Side-chain changes in a minibinder against a lipocalin-like protein

The surface covered by this binder was a patch of β-strands, rich in aromatic side chains and rimmed by loops that carried several prolines and a few charges. It belonged to a lipocalin-like domain-containing protein from the FCB group of bacteria, and the binder was a 79-residue miniprotein. Every structure and outcome described here came from computational prediction, and none was measured at the bench.

Target sequence: MQTTRIRIVLLCPLFLIGCLAEDPSSFRTVDSLLTGMWTQVNDPTAPPTIDFNPDRTFSSFSSGVPGAAVRDFSGDFWQAGEVIVFRGTGPVEGVRVQFVHFTIQEDPLVLTMAPILPKFVNETIGVEDINGMSESDVESALRRFDGLPIPETALGYSFDYLK

Starting binder sequence: MSGGFRTLPYGFIFMIYALARRAKESLEIRKAPPDHPNADYYPYEVTFRQGGQRYRLFLTEDDARLLRRALELVRRERR

Folding the sequences together gives this model.
């Protein structure tokens, strides 16, 4: 992934100009690394498994539940910069939305995720009822995190995942 | 660990459903101590045992409500 001095320069010359080292955006390379099934490795209780699909859907699974029945959280996800937003449902009715900070280290391939504290999300996007957001609301809100530094004090505990 | 608890990551929604499926019947959601880090955002806690170790997971109000409902659902499905 290319980095630049300004956010727009994040691979701005990537479009149709001779197709030299261009991508759909600086964040699409992370999409290809993110796709696949990840298993949490530092949770002492039993690692949850999260599967990110190329169509921007996700599924999560409880350890020890090989689930033919939908008992796990699943839905759609979006990413911008170092933020993923999950919007999904599970066996309990109601849509849930969660903003998460993430990084991917290569060699070895490690996904690290931490929940973004609700107060920081509310203050950043100006929405109190995060779970009531539609898909378009989520997309608009996520753009406010693109390029936004997130202080460590706004993050919860980090989880590491291996593919 | 000192005090007998290992503190887990804050209210990561994927863990809520996993925890509900592992619970038997004695999982109790309580108000968290007001002096823990980020207590304003995670006012609830749940404690449980796994492999002889006691764990504490801090929860937002919404996650606590979700966990209560998930525990009820799982209990009904086990009948």
């Amino acid at each position: 992934m290319q980095t630049t001095r300004i956010r727009i320069v994040l691979l701005c010359p990537l479009f149709l100009i001779g197709c030299l080292a261009e991508d759909p955006s600086s964040f699409r390379t992370v999409d290809s690394l993110l796709t696949g099934m990840w298993t949490q490795v530092n949770d002492p209780t039993a690692p949850p498994t999260i599967d990110f699909n190329p169509d921007r859907t996700f599924s999560s699974f409880s350890s020890g539940v090989p689930g033919a029945a939908v008992r796990d959280f699943s839905g759609d996800f979006w990413q911008a910069g170092e933020v993923i937003v999950f919007r999904g449902t599970g066996p309990v009715e109601g849509v849930r939305v969660q903003f998460v900070h993430f990084t991917i280290q290569e060699d070895p391939l490690v996904l690290t995720m931490a929940p973004i504290l609700p107060k920081f999300v509310n203050e950043t996007i100006g929405v109190e009822d995060i779970n009531g957001m539609s898909e378009s609301d989520v997309e608009s809100a996520l753009r406010r995190f693109d390029g936004l530094p997130i202080p460590e004090t706004a993050l919860g505990y980090s989880f590491d995942y291996l593919k | 660990m000192s005090g007998g608890f290992r503190t887990l990551p804050y209210g990561f929604i994927f863990m809520i459903y996993a925890l509900a499926r592992r619970a038997k019947e004695s999982l109790e959601i309580r108000k968290a101590p007001p002096d823990h880090p980020n207590a304003d955002y995670y006012p609830y806690e749940v404690t449980f045992r796994q492999g002889g170790q006691r764990y504490r997971l801090f929860l937002t109000e919404d996650d606590a409500r979700l966990l209560r409902r998930a525990l009820e659902l799982v209990r009904r499905e086990r009948r």

In the starting model, the binder's first helix lay across the strands, with its Phe14 against target Ile50, Phe58, Ser60, Phe73 and Phe86. The preceding loop ran past target Gly156, Tyr157 and Phe159, while the second helix met target Pro91, Val92 and Arg96. Each variant changed several binder residues together and was compared with the reference, meaning the best design up to that point.

1. With L8H and E77A, predicted binding was about the same, and the reference stayed. In the binder's first loop, Leu8 had rested on target Pro44; histidine instead hydrogen-bonded to Asp43 and lay against Tyr157 and Phe159. Position 77, in the second helix, had no lasting contact either way. Binder Asp63 lost its salt bridge to target Arg96, so gains and losses may have cancelled.

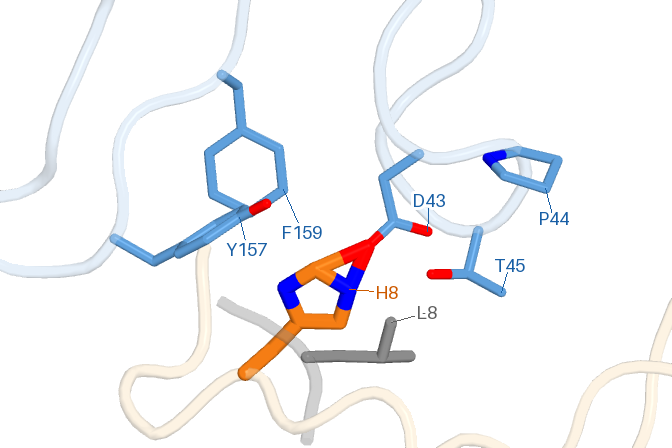
L8H near target Asp43, Pro44, Tyr157 and Phe159, with the old side chain gray, the new one orange and target residues blue. In every panel, a dashed line is a polar contact in that particular model; the text goes by what most predictions agree on, which may be fewer bonds.

2. The variant carrying R6L and A18Y ranked lower and was dropped. Loop position 6 made no consistent contact before or after. Ala18, in the first helix, had only grazed target Ser62, whereas tyrosine reached Pro48 and hydrogen-bonded to Asp43. The binder shifted, and its Leu8, Phe12 and Tyr42 lost contacts, suggesting that the ring fitted only at its neighbors' expense.

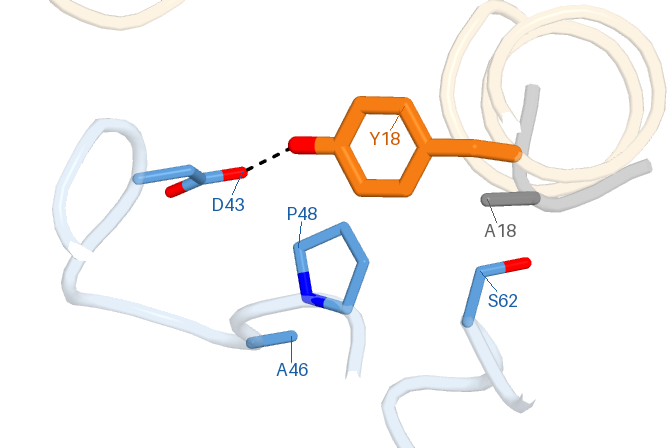
A18Y with target Asp43, Ala46, Pro48 and Ser62.

3. A18L with D62W was predicted to bind worse and was not kept. Leucine at 18 merely brushed target Gln40, while tryptophan, in the second helix, leaned on target Arg96, which the aspartate had hardly reached. The binder moved and lost contacts with target Pro44 and Thr45. Added bulk at either position could have displaced it.

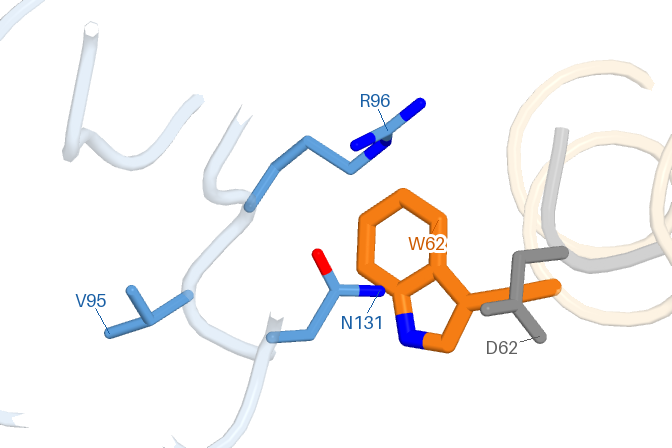
D62W beside target Val95, Arg96 and Asn131.

4. Combining A18Y with A70G gave a poorer predicted binder, leaving the reference in place. Tyrosine now spread over target Thr45 through Pro48 and Ser62, yet binder Leu8 and Tyr55 left target Pro44, and binder Phe12 left Gln98. Position 70 stayed at the fringe of target Val92, though glycine may have weakened the second helix. A well-surrounded new side chain did not guarantee a better design.

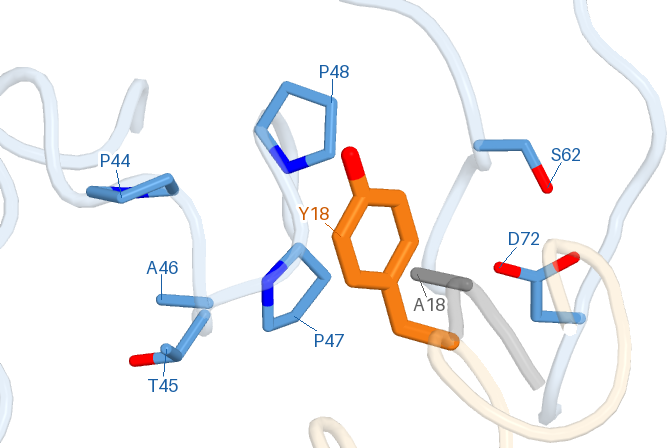
A18Y among target Pro44, Thr45, Ala46, Pro47, Pro48 and Ser62.

5. Y17L and Y55F were together predicted to be deleterious and were discarded. Tyr17, in the first helix, had covered target Phe73, Gly90 and Pro91; the smaller leucine no longer reached Gly90. On the binder's third strand, phenylalanine lost the contact that Tyr55 had made with target Pro44. Either loss could have mattered.

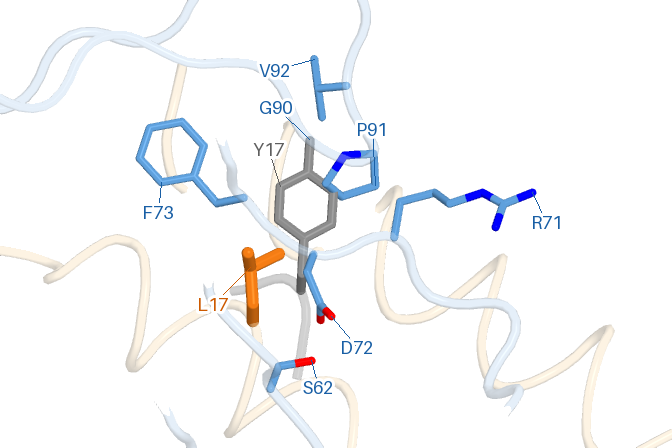
Y17L facing target Phe73, Gly90 and Pro91.

6. After Y17W and R69Y, the design ranked far lower and was set aside. Binder Tyr17 had sat against target Phe73, Gly90 and Pro91, and Arg69, in the second helix, against Val92. The variant could not be placed reliably on the target, so no new contacts could be read. Crowding around that target loop was one possible cause.

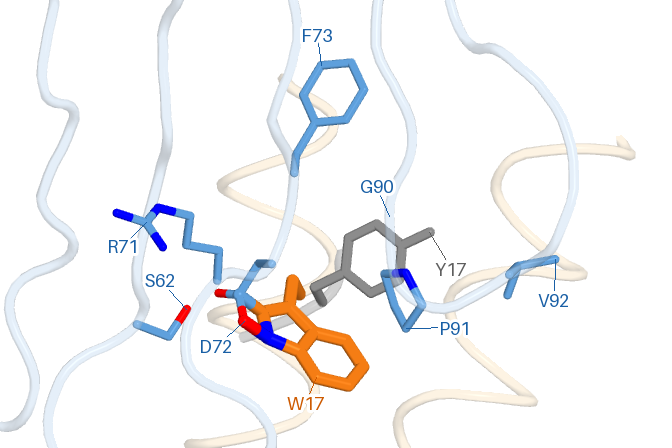
Y17W in the region of target Phe73, Gly90, Pro91 and Val92.

7. The modelled interface deteriorated with Y10F, A18G and D62S, and none was retained. Phenylalanine at loop position 10 added target Leu117 and Leu155 to the existing Gly156 contact, and serine at 62 hydrogen-bonded to target Arg96. Glycine at 18 made only glancing contacts, and binder Leu8 left target Pro44. These contacts did not readily explain the decline, although glycine's low helix propensity might have contributed.

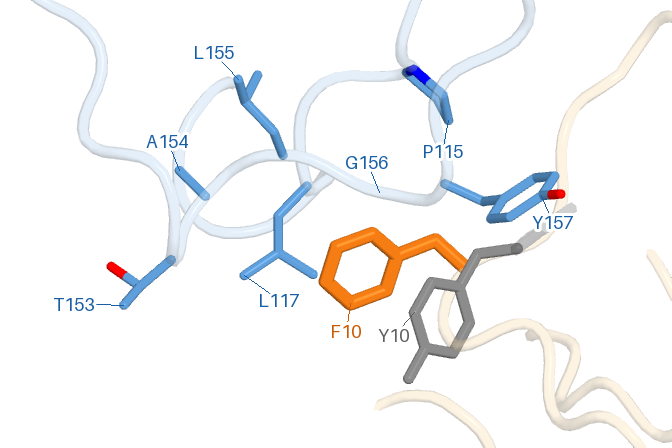
Y10F near target Leu117, Leu155 and Gly156.

8. P9F with F12N was predicted to be neutral, so the reference stood. In the first loop, Pro9 had touched target Tyr157 and Phe159, but its replacement found no stable partner. Phe12 had lain against target Gln98, Val100, Met113 and Phe159, whereas asparagine met Pro115. Giving up so much packing at no evident cost suggested that neither original side chain was essential.

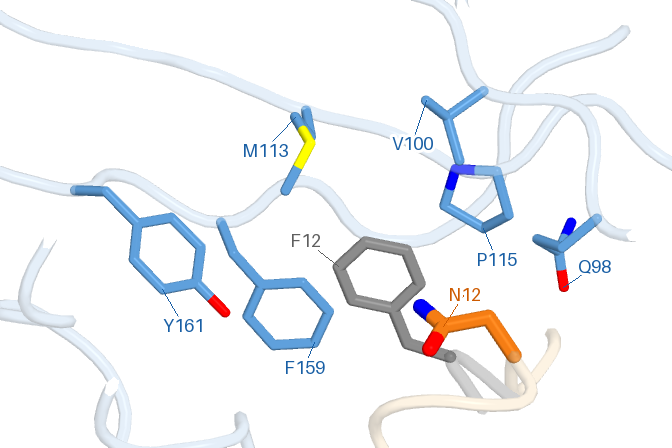
F12N with target Gln98, Val100, Met113, Pro115 and Phe159.

9. R6Q and R21Y produced a poorer predicted binder and were not carried forward. Position 6 again lacked a regular partner. Arg21, in the first helix, had formed a salt bridge with target Asp72, which tyrosine exchanged for a contact with target Ala69. Losing the charge pair was the likelier cause.

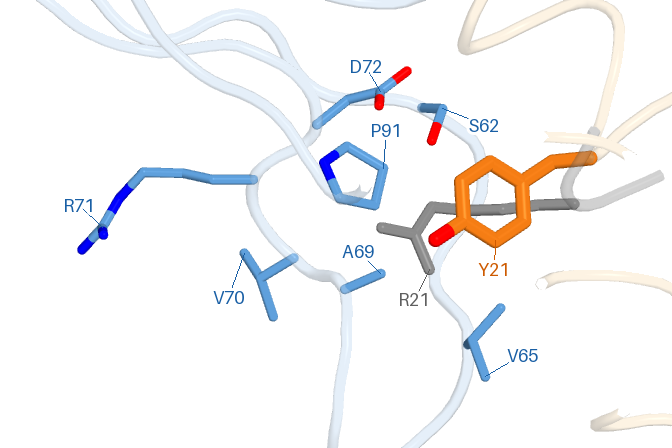
R21Y near target Ala69 and Asp72.

10. The pair P9A and F12G was predicted to bind better and became the reference. Alanine lay against target Gly156 and Tyr157, while glycine gave up the phenylalanine's packing and only skimmed Gln98 and Pro115. Between them, binder Tyr10 gained contacts with target Pro115 and Pro118 and a backbone-to-backbone hydrogen bond with Tyr157. A slimmer, more flexible loop apparently settled more favorably, outweighing losses that included the salt bridge from binder Asp63 to target Arg96.

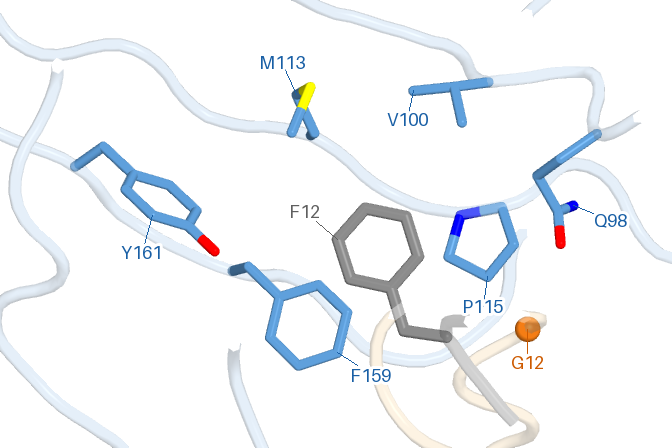
F12G with target Gln98, Val100, Met113, Pro115 and Phe159.

11. With L8Q and Y10I, the design ranked far lower, and both were rejected. Glutamine lost the contact Leu8 now made with target Tyr157. Isoleucine kept neither the tyrosine's backbone hydrogen bond nor its close fit against target Pro115, Leu117 and Pro118. The binder shifted and its first helix lost contacts too, as though this loop had helped hold the helix in position.

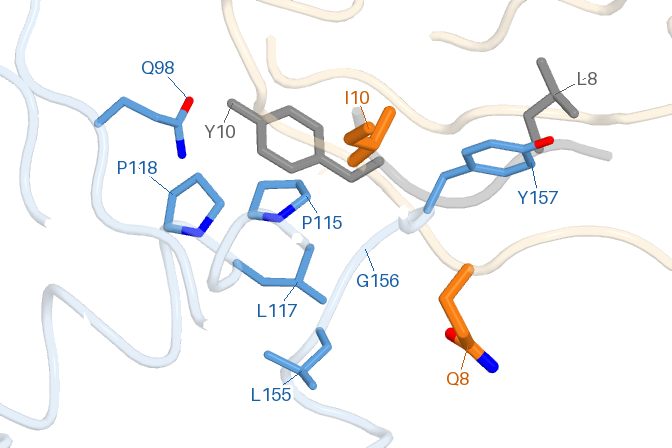
Y10I and L8Q near target Pro115, Leu117, Pro118 and Tyr157.

12. R22Q and Y41F were predicted to be beneficial, and the reference took on both. In the first helix, glutamine preserved the arginine's packing and hydrogen bond at target Pro44, but not its bond to the Ala46 backbone. At loop position 41, phenylalanine met target Pro118 and Lys119 just as tyrosine had. The contacts did not explain the gain, though they suggested that the charge and the hydroxyl were dispensable.

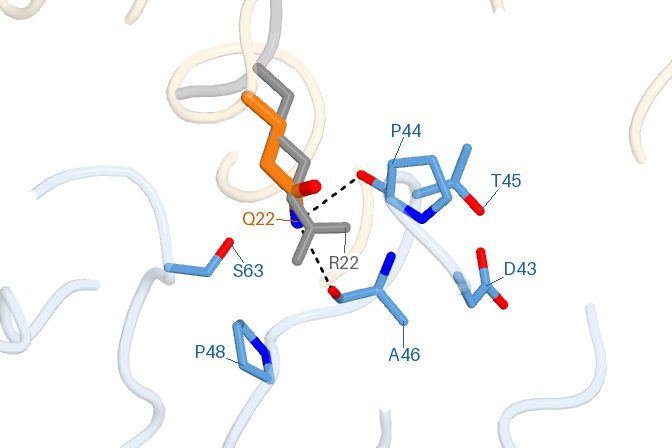
R22Q alongside target Pro44, Thr45 and Ala46.

13. G12P, Y42F and R69Y together ranked far lower and were abandoned. Binder Gly12 had been close to target Gln98 and Pro115, Tyr42 had rested on Pro118, and Arg69 had touched Val92 and paired with Glu93. No trustworthy binding arrangement emerged. Proline may have constrained the loop, but R69Y had also appeared in variant 6, so the cause stayed open.

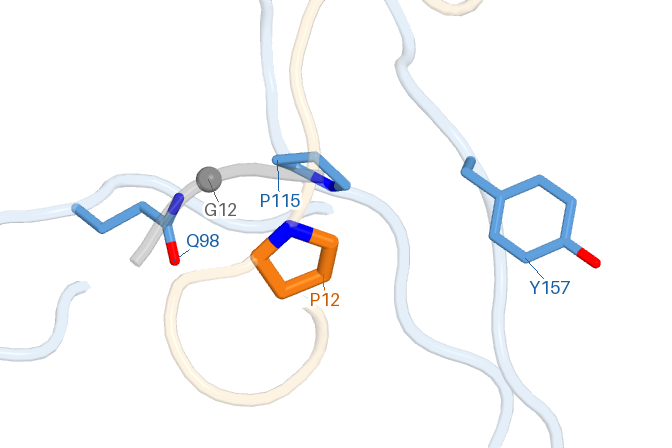
G12P in the region of target Gln98, Pro115 and Tyr157.

14. The variant with F41K, F48M and T60S was predicted to bind much worse and was not adopted. Lysine traded the ring's contacts with target Pro118 and Lys119 for a salt bridge to Glu128. Methionine, on the second strand, lost target Thr45, and serine lost the threonine's faint contact with Pro118. The new charge pair seemed a poor substitute for the lost packing.

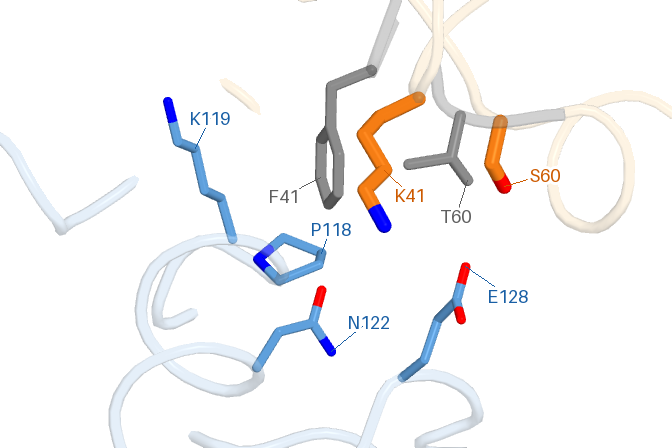
F41K and T60S near target Pro118, Lys119 and Glu128.

15. With G11L, M15Q and A70L, the modelled interface improved, making this the new reference. Leucine at 11 rested on target Tyr157, which glycine had scarcely touched. In the first helix, glutamine kept the methionine's contacts with target Thr45 and Phe159 and hydrogen-bonded to the Tyr157 backbone. Leucine at 70 closed the gap to target Val92, and binder Asn38 and Tyr42 engaged target Lys119. All three changes offered plausible gains, and none could be credited alone.

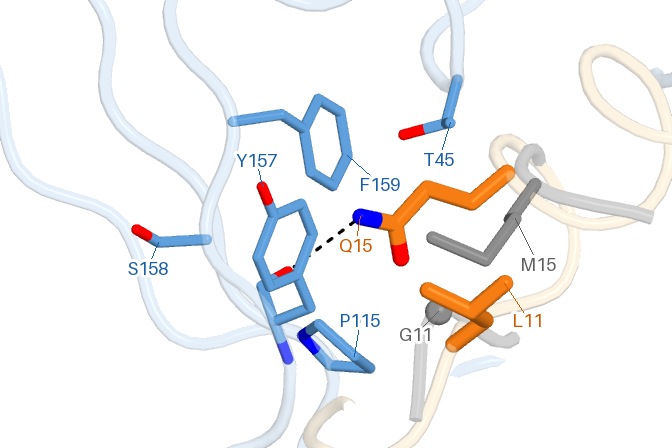
M15Q and G11L with target Thr45, Tyr157 and Phe159.

16. Y10V, F41D and R69W gave a much poorer predicted binder, so the reference held. Valine retained the backbone bond to target Tyr157 but no longer reached Pro118. Aspartate replaced the ring's packing on target Lys119 and Asn122 with a salt bridge to Lys119, while binder Asn38 and Tyr42 lost that lysine. Tryptophan lay on target Val92 and Glu93. As in variants 11 and 14, removing aromatic rings at 10 or 41 looked costly.

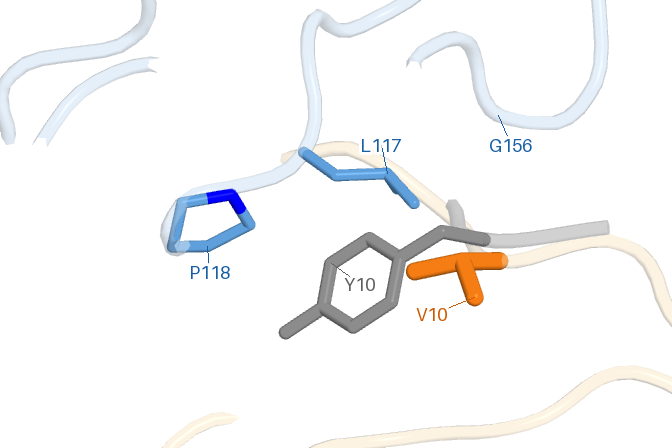
Y10V near target Leu117, Pro118 and Gly156.

17. Predicted binding hardly moved with G12D, R69F and L73Y, and the reference was retained. Aspartate fitted against target Gln98 and Pro115. Phenylalanine covered target Val92 and Glu93 and removed a positive charge from beside Arg96, while tyrosine extended the leucine's Pro91 contact to Val92. Binder Leu66 lost Val92, so the second helix may simply have redistributed its packing. A ring at 69 was thus tolerable in this combination.

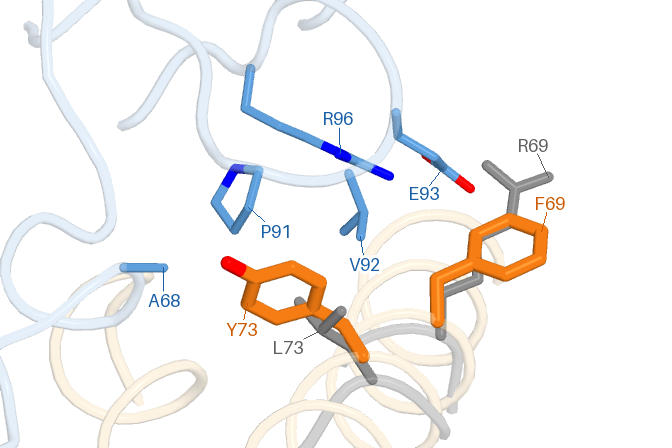
R69F and L73Y against target Pro91, Val92, Glu93 and Arg96.

The best design was variant 15, carrying P9A, G11L, F12G, M15Q, R22Q, Y41F and A70L. It ranked far higher than the start, and its interface was predicted with confidence.

Final binder sequence: MSGGFRTLAYLGIFQIYALARQAKESLEIRKAPPDHPNADFYPYEVTFRQGGQRYRLFLTEDDARLLRRLLELVRRERR

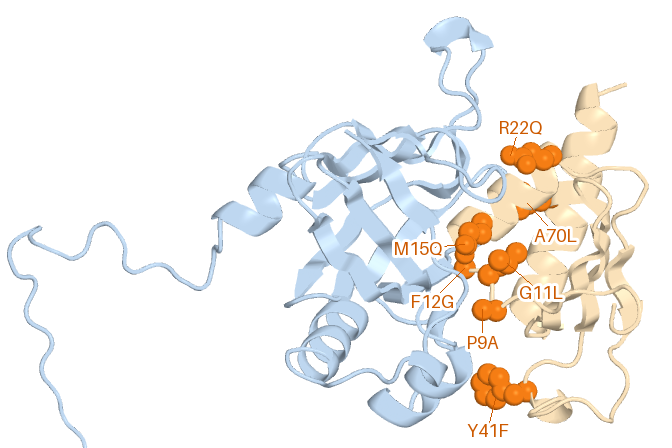
The whole final complex, with the target pale blue, the binder pale orange and side chains that differ from the start as orange spheres.

The predictions favored a hydrophobic first helix over the target's strands, with binder Ile13 and Phe14 at the center, although neither was varied. Along that helix they favored tyrosine at 17 against target Phe73 and Pro91, arginine at 21 opposite Asp72, and glutamines at 15 and 22 bonding to the target backbone. Alanine suited position 18, where every variant with a larger residue or glycine ranked lower.

In the first loop, the preferred arrangement had small residues at 9 and 12, leucine at 11, and tyrosine at 10 covering target Leu117 and Pro118 while its backbone bonded to Tyr157. Target Lys119 was best met by phenylalanine at 41 and tyrosine at 42, and the Pro91–Val92 loop by leucines at 66, 70 and 73.

Because changes always came in groups, these preferences remained inferences. The predictions argued most strongly against variants with a β-branched residue at 10, a charge at 41, or tyrosine or tryptophan at 69, and more generally against gaining a contact at the cost of the surrounding fit.